The target was thioredoxin from Bacteroidota.

Target sequence: MHTSEQADQKLQAILQGSTPVLLDFSAEWCGPCKQLAPILKDVKAKTGDKVRILKIDVDKNPKLSQEWQISGVPTLMLFKEGKLLWRQSGVMPAHQLLQVLQQHVG

Starting nanobody, numbered sequentially rather than by an antibody scheme: QLQLVESGGGLVQAGGSLRLSCTASGSVTYMGWFRQGPGKEREFVAYIYWGDGSTYYADSVKGRFTISRDNAKNTLYLQMNSLKSEDTAVYYCAAGRHLPNQAIRVWGKGTRVTVSS

A model of the two together, with the target as the first chain:
């Protein structure tokens, strides 16, 4: 099916761009993922265009989930210019996530 | 120690019906069905949120499969009608389990469904 291949190619282009990307692997059945959603809104408001935040549903993207070995949700992964800089599973407070972003992407 | 016990798989002719069952031994956030056909990745079929009872279906099964539950028995059902050869797969019951700060999926052992043409 060409749609999933096109979506993978689009994601790879985004990950290899100059803007850092924070991936949020999540699932619709995941209660902790719902707790993370407002935290990521706060983080996005404070980082603006410095970081791109993308949500990936693990049930709709099984190849990506398998490739990155996602075993628990939510899982956050930080990329810059195609390189994985940091990952962590579980909900965390906005201030802690902002500190992580500042350490890795300024 | 959440356990999922599936039943109801078997051999059926195209156009026929089967009903799968899955009983959970403890609390769940959702229950659902996934399947893995020969040489394919495991794919979503249907699920129910245990809280509000909302249901979701993959496009390939809409109108043919019905997911339901019996809260008193902590049991999930999948009624499969108008079966096609492409429905041949091992069907896995899945349930969500919460940990501190995250959730994981717990899988059953699977039950095989073979649809002959």
């Amino acid at each position: 099916m060409h749609t999933s291949e096109q979506a993978d190619q689009k994601l790879q282009a985004i990950l290899q761009g100059s803007t850092p990307v924070l991936l949020d692997f999540s699932a619709e059945w995941c209660g902790p993922c719902k707790q993370l959603a407002p935290i990521l809104k706060d983080v996005k408001a404070k980082t603006g265009d410095k970081v791109r935040i993308l949500k990936i549903d693990v049930d709709k993207n099984p190849k990506l989930s398998q490739e990155w070995q996602i075993s628990g949700v939510p899982t956050l992964m930080l990329f810059k210019e195609g390189k994985l800089l940091w990952r962590q599973s579980g909900v965390m407070p906005a201030h802690q996530l902002l500190q992580v972003l500042q350490q890795h992407v300024g | 120690q959440l356990q999922l016990v599936e039943s109801g798989g078997g051999l059926v002719q195209a156009g026929g019906s089967l009903r799968l069952s899955c009983t959970a031994s403890g609390s769940v956030t959702y229950m659902g069905w996934f399947r893995q056909g020969p040489g394919k990745e495991r794919e979503f079929v249907a699920y129910i949120y245990w809280g509000d009872g909302s249901t979701y279906y993959a496009d390939s099964v809409k109108g043919r499969f019905t997911i339901s539950r019996d809260n008193a028995k902590n049991t999930l059902y999948l009624q499969m009608n108008s079966l096609k050869s492409e429905d041949t797969a091992v069907y896995y019951c899945a349930a969500g389990r919460h940990l501190p700060n995250q959730a994981i999926r717990v899988w059953g052992k699977g039950t095989r469904v073979t649809v002959s043409s």

The structures and all effects on binding are a prediction model's presumably reasonable guesses, and none was measured.

The first design was Gln102Ser/Arg105Val. The binder's Gln102 had only grazed the target around Gly72, Val73 and Gly90, whereas its Arg105 lay against target Trp29 and formed a salt bridge with target Asp59. The result was a large predicted loss, and the starting nanobody remained the parent. The model could not place this variant with confidence. Valine has neither the charge nor the reach of arginine, which may explain the loss, although the serine could have contributed.

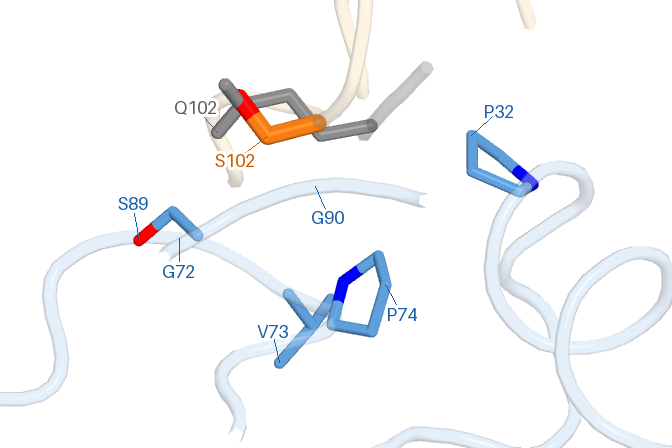
Gln102Ser is shown with the old side chain in gray, the new one in orange, and target Pro32, Gly72, Val73, Pro74, Ser89 and Gly90 in blue. These views use one predicted model apiece and draw its polar contacts as dashes; the text counts only contacts that most of the models share.

Tyr30Trp/Gln102Ile replaced the same glutamine, along with a binder tyrosine that rested on target Trp29. This design ranked higher and became the parent. Trp30 kept the tyrosine's contact, while Ile102 settled against target Gly72, Val73, Ser89 and Gly90. Elsewhere, binder His98 gained a hydrogen bond to the backbone of target Trp29, and binder Asn101 lost its packing against target Gly90. Glycines leave the backbone exposed for close packing, so a compact hydrophobic side chain probably suited this patch, though neither substitution was tested alone.

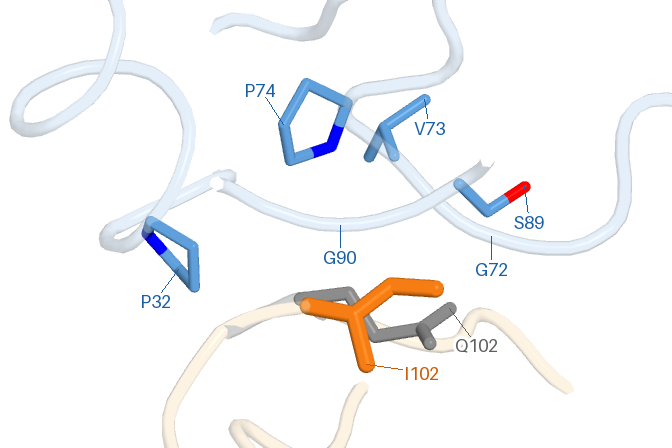
Gln102Ile is shown beside target Pro32, Gly72, Val73, Pro74, Ser89 and Gly90.

Tyr49Phe/Ile102Val removed the hydroxyl from a binder tyrosine that now only brushed target Glu28 and Trp29, and shortened the isoleucine on the glycine patch. Predicted binding was about the same, and the parent was kept. Phe49 leaned on target Trp29, as did binder Tyr47, while Val102 held target Gly72 and Val73 but fell short of Ser89 and Gly90. Packing gained in one place may have offset packing lost in the other.

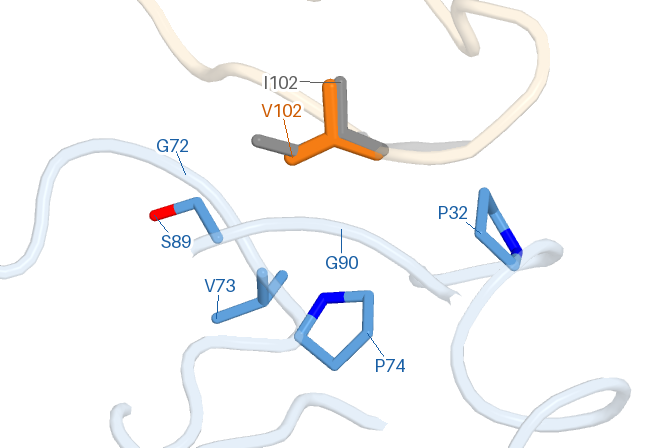
Ile102Val is shown with target Pro32, Gly72, Val73, Pro74, Ser89 and Gly90.

Pro100Tyr/Ile102Val paired that shortening with a change to a binder proline in marginal contact with target Gln35. By the model, this design was far less likely to bind, and it had no reliable placement. Since the valine had just been tolerated, suspicion fell on position 100. Proline restricts the backbone and may have helped shape the binding loop, or the tyrosine may have been too large.

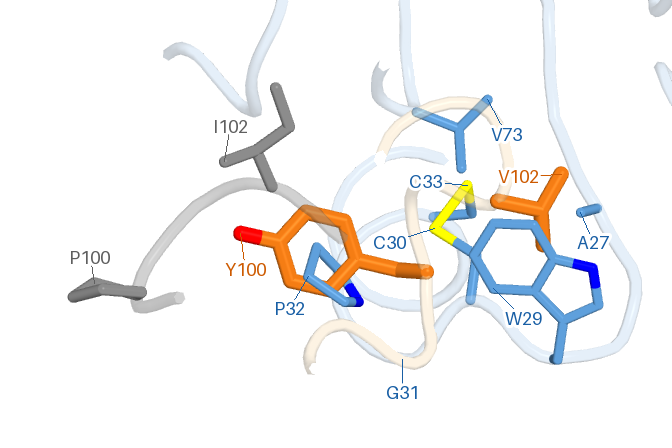
Pro100Tyr/Ile102Val is laid onto the parent's pose, near target Trp29, Cys30, Gly31, Pro32, Cys33 and Val73.

Gly96Ile added a side chain at a binder position with no consistent contact with the target. It was predicted to strengthen binding and was carried forward. Ile96 packed against target Trp29, and binder Tyr47 gained both packing and a hydrogen bond with that tryptophan, although contacts from binder Glu41 to target Pro62 and from binder Ala103 to target Pro32 were lost. Here the gain belonged to a single substitution, most likely because the isoleucine filled space beside the indole and buried more of its hydrophobic surface.

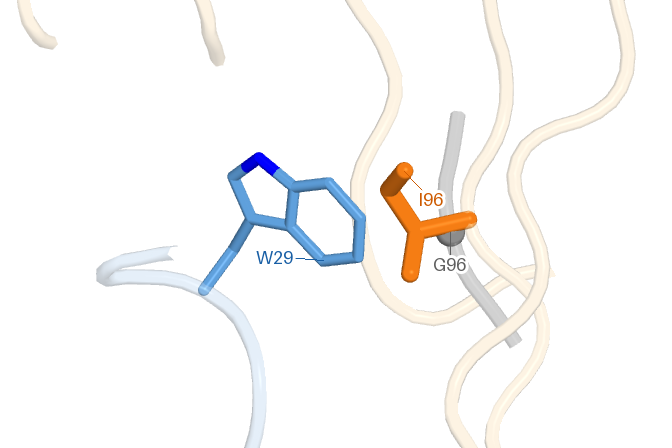
Gly96Ile is shown next to target Trp29.

Asn101Val/Arg105Ser changed two binder residues that made main-chain hydrogen bonds with the target's backbone. Asn101 paired with target Val91 and packed against it; Arg105 by now paired with target Ser71, besides engaging Trp29 and Asp59. The design ranked far lower than the parent, with no dependable structure to inspect. Backbone bonds need no particular side chain in principle, so the missing salt bridge or an altered loop shape seemed the likelier cause.

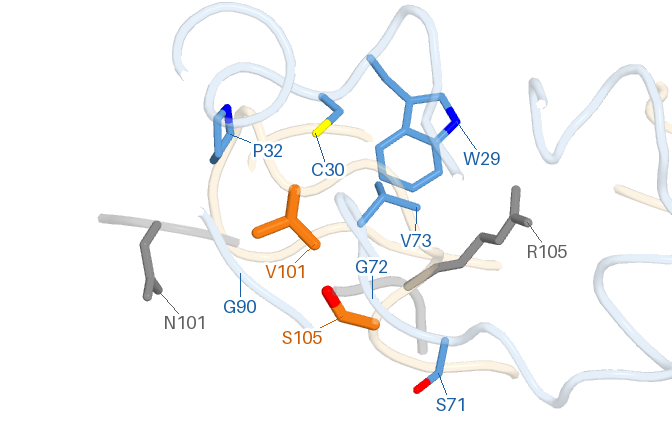
Asn101Val/Arg105Ser is overlaid on the parent's pose, with target Trp29, Cys30, Pro32, Ser71, Gly72, Val73 and Gly90.

Next came Ala103Met/Ile104Thr. Binder Ala103 sat against target Trp29 and Cys30 and shared a backbone hydrogen bond with target Val73, while binder Ile104 merely skimmed target Ser71 and Gly72. The predicted loss was large, and the model found no convincing way to dock the variant. An alanine held so close probably left no room for methionine, but an effect of the threonine could not be excluded.

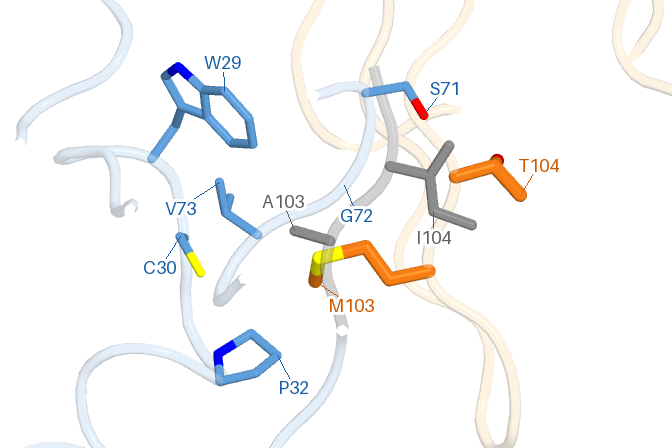
Ala103Met/Ile104Thr is laid onto the parent's pose, among target Trp29, Cys30, Pro32, Ser71, Gly72 and Val73.

Leu99Tyr/Arg105Tyr put tyrosines in place of a binder leucine at the edge of target Pro32 and the arginine that spanned target Trp29 and Asp59. The pair was predicted to weaken binding greatly, and the binder's position became uncertain. Tyrosine can stack on tryptophan, but it cannot supply a positive charge to the aspartate, which was a plausible reason for the loss.

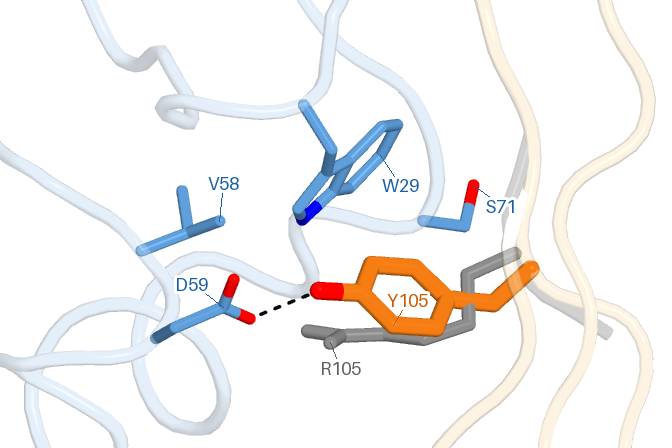
Arg105Tyr is shown with target Trp29, Val58, Asp59 and Ser71.

Trp30Tyr/Leu99Tyr restored the binder's original tyrosine at a position resting on target Trp29, and again replaced the leucine near target Pro32. This design was more likely to bind, by the model, and became the parent. Tyr30 still packed against the target tryptophan, and Tyr99 made as little contact as the leucine had. The backbone of binder Pro100 gained a hydrogen bond to target Gln35, and binder Glu41 regained target Pro62, but hydrogen bonds from binder Tyr47 to target Trp29 and from binder His98 to target Gly31 disappeared. These exchanges did not clearly explain the gain. The tolerance of Tyr99 did, however, point to Arg105Tyr as the trouble in the preceding design.

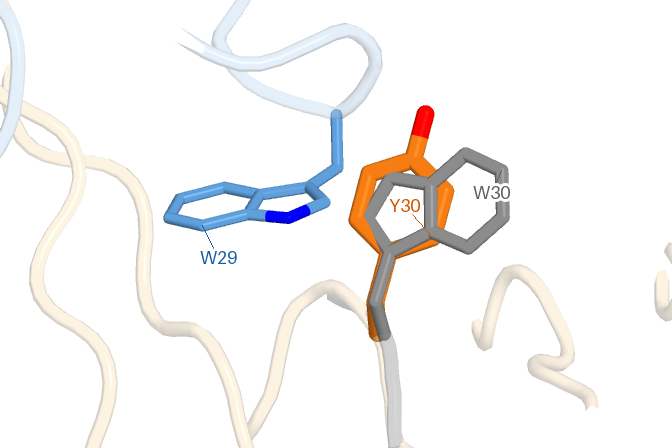
Trp30Tyr is shown beside target Trp29.

His98Val/Ala103Ser replaced the binder histidine, which lay on target Pro32 and hydrogen-bonded to the backbone of target Trp29, and the alanine tucked against target Trp29 and Cys30. It ranked far lower. Ser103 kept the alanine's contacts, but Val98 lost the hydrogen bond and scarcely reached the proline, and binder Tyr30 came away from target Trp29. The contacts implicated the histidine, although burying a serine hydroxyl could also have carried a cost.

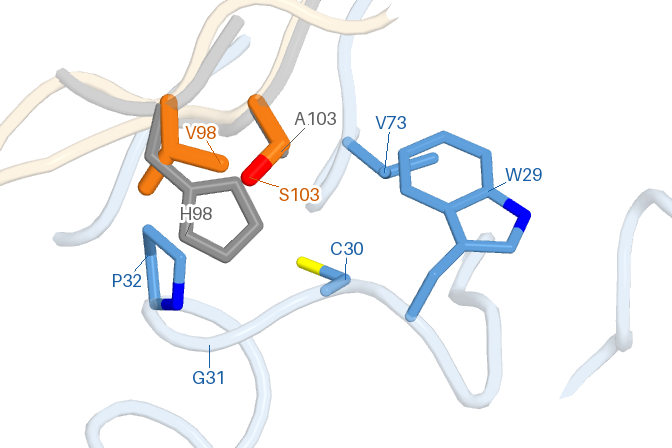
His98Val/Ala103Ser is shown with target Trp29, Cys30, Gly31, Pro32 and Val73.

Ile102Tyr, on its own, exchanged the isoleucine covering target Gly72, Val73, Ser89 and Gly90 for an aromatic residue. A large predicted loss followed. The tyrosine made only glancing contact with the patch, binder Asn101 no longer packed against target Val91, and the bond from binder Pro100 to target Gln35 was gone. The ring apparently could not sit where the isoleucine had, and disturbed its neighbours in the loop.

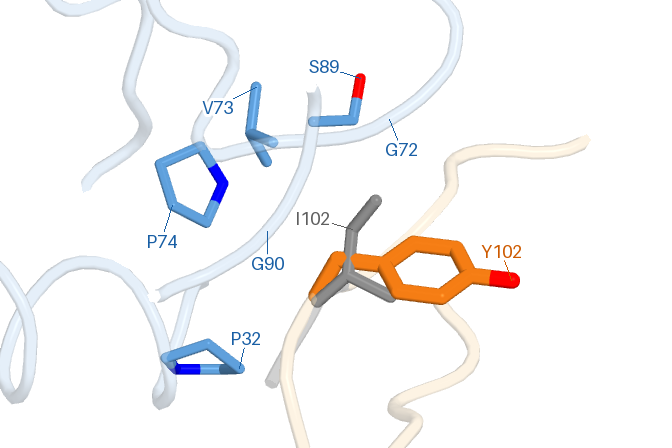
Ile102Tyr is shown against target Pro32, Gly72, Val73, Pro74, Ser89 and Gly90.

Ile96Met/Arg105Gln altered two binder side chains that lay against target Trp29, the second also paired with target Asp59. The model judged it far less likely to bind and gave no trustworthy complex. Glutamine is long and polar but neutral, so the result again fitted a need for charge at position 105, with the flexible methionine's share unknown.

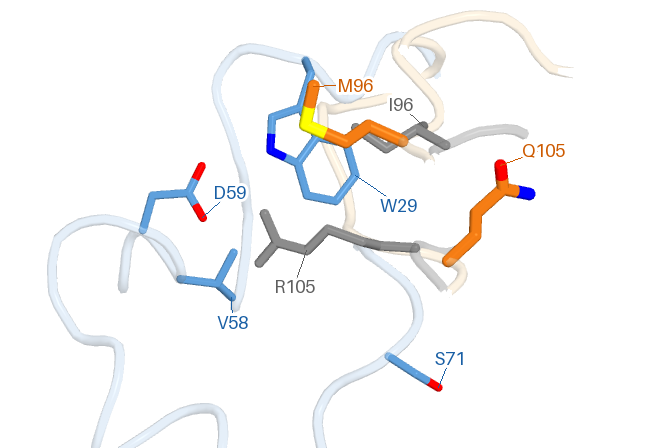
Ile96Met/Arg105Gln is superimposed on the parent's pose, beside target Trp29, Val58, Asp59 and Ser71.

Ile96Leu/Ala103Ser also changed two of the binder's contacts with target Trp29, the alanine touching Cys30 as well. It was predicted to weaken binding sharply, and no bound arrangement emerged with confidence. Shifting a branch and adding a hydroxyl are modest changes, which suggested a tight fit around the tryptophan. Both designs containing Ser103 had now ranked far lower, but neither isolated it.

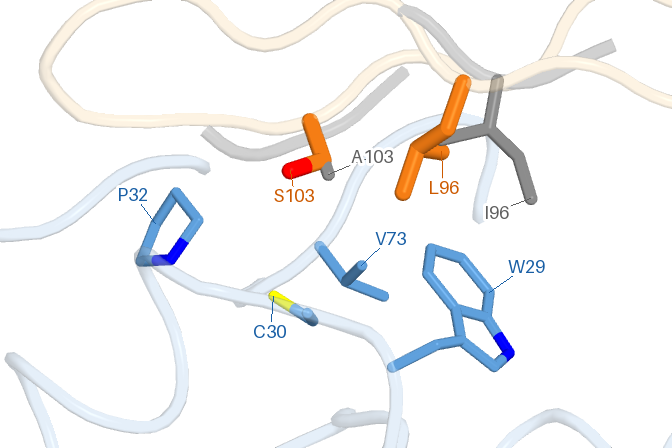
Ile96Leu/Ala103Ser is shown with target Trp29, Cys30, Pro32 and Val73.

Asn101Leu/Arg105Glu replaced the binder asparagine on target Val91 and reversed the charge facing target Asp59. The design ranked far below the parent and could not be placed reliably. Repulsion between glutamate and aspartate was a natural explanation, though the leucine's effect could not be separated from it.

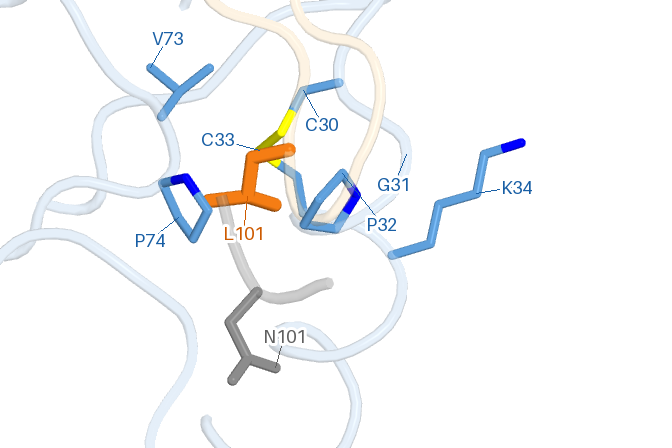
Asn101Leu is shown with the variant laid onto the parent's pose, near target Cys30, Gly31, Pro32, Cys33, Lys34, Val73 and Pro74.

Ile102Trp put an indole where the binder's isoleucine reached from target Gly72 and Val73 to Ser89 and Gly90. The predicted loss was large. Of that patch, Trp102 packed against Gly72 alone. Binder His98 recovered its hydrogen bond to target Gly31 but left Pro32, and binder Pro100 lost its bond to target Gln35. As with tyrosine, more bulk gave less packing, suggesting that shape mattered more here than hydrophobic area.

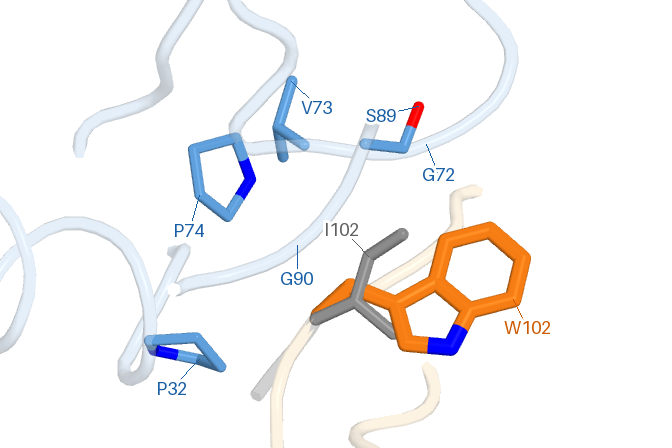
Ile102Trp is shown among target Pro32, Gly72, Val73, Pro74, Ser89 and Gly90.

Tyr30Val/Ile102Tyr took away a binder ring resting on target Trp29 and replaced the isoleucine on the glycine patch. By the model, it was much less likely to bind. Both new side chains made only faint contact, binder Ala103 stopped packing against target Cys30, and binder Arg105 lost its backbone bond to target Ser71. Ile102Tyr alone had already caused a large predicted loss, so the cost of the shorter valine remained unclear.

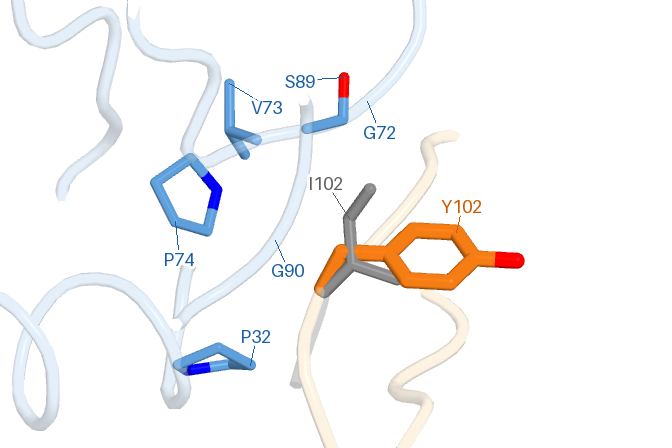
Ile102Tyr is shown near target Pro32, Gly72, Val73, Pro74, Ser89 and Gly90.

His98Asn/Ile102Tyr combined the same change on the glycine patch with replacement of the histidine that engaged target Trp29 and Pro32. It ranked far lower, and the parent stood. Asn98 reproduced neither the histidine's hydrogen bond nor its packing, Tyr102 again sat loosely, and the binder's backbone bonds to target Gln35 and Ser71 were lost. The tyrosine could have accounted for the outcome by itself.

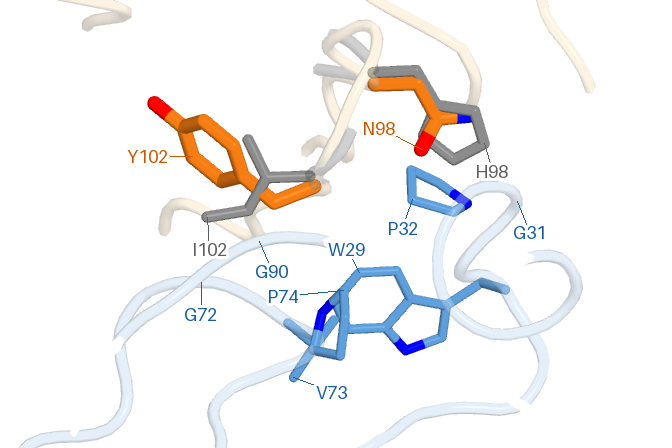
His98Asn/Ile102Tyr is shown with target Trp29, Gly31, Pro32, Gly72, Val73, Pro74 and Gly90.

The best design overall carried Gly96Ile/Leu99Tyr/Gln102Ile, with position 30 back at its original tyrosine. It ranked far higher than the starting nanobody, and its interface was predicted with moderate confidence.

Its sequence: QLQLVESGGGLVQAGGSLRLSCTASGSVTYMGWFRQGPGKEREFVAYIYWGDGSTYYADSVKGRFTISRDNAKNTLYLQMNSLKSEDTAVYYCAAIRHYPNIAIRVWGKGTRVTVSS

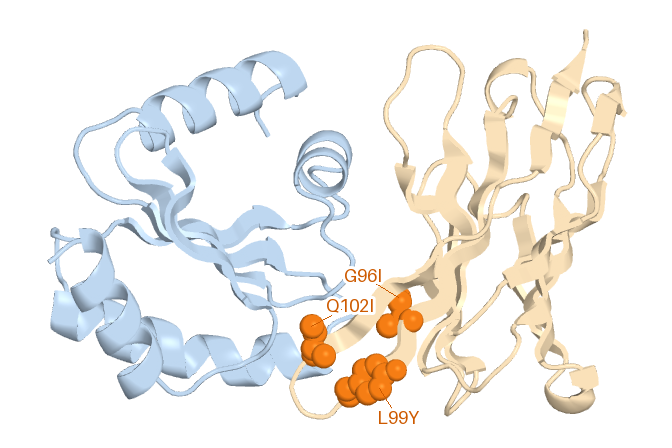
The whole final complex is shown with the target in pale blue, the binder in pale orange, and the side chains that differ from the start as orange spheres.

The predictions favored a binder that surrounded target Trp29, using an aromatic ring at binder position 30, isoleucine at 96, a small alanine at 103 and arginine at 105, which also formed the salt bridge to target Asp59. Of these, only the isoleucine's benefit was isolated. At binder position 102 they favored a compact, branched hydrophobic residue over target Gly72, Val73, Ser89 and Gly90, with isoleucine covering the patch and valine tolerated in one pairing. Binder His98 supplied packing against target Pro32 and a hydrogen bond to the target backbone, while the main chain of binder Pro100, Asn101, Ala103 and Arg105 bonded to target Gln35, Val91, Val73 and Ser71, respectively. Outside that loop, binder Phe34 met target Asp59, and binder Glu41 met target Ser4, Pro62 and Lys63, but neither was varied.

The clearest thing to avoid was a large aromatic residue at binder position 102. Every design that replaced Arg105, Ala103, His98, Asn101 or Pro100 also brought a large predicted loss, always alongside a second substitution, so the predictions favored leaving those binder residues in place and adding well-fitted hydrophobic packing around them.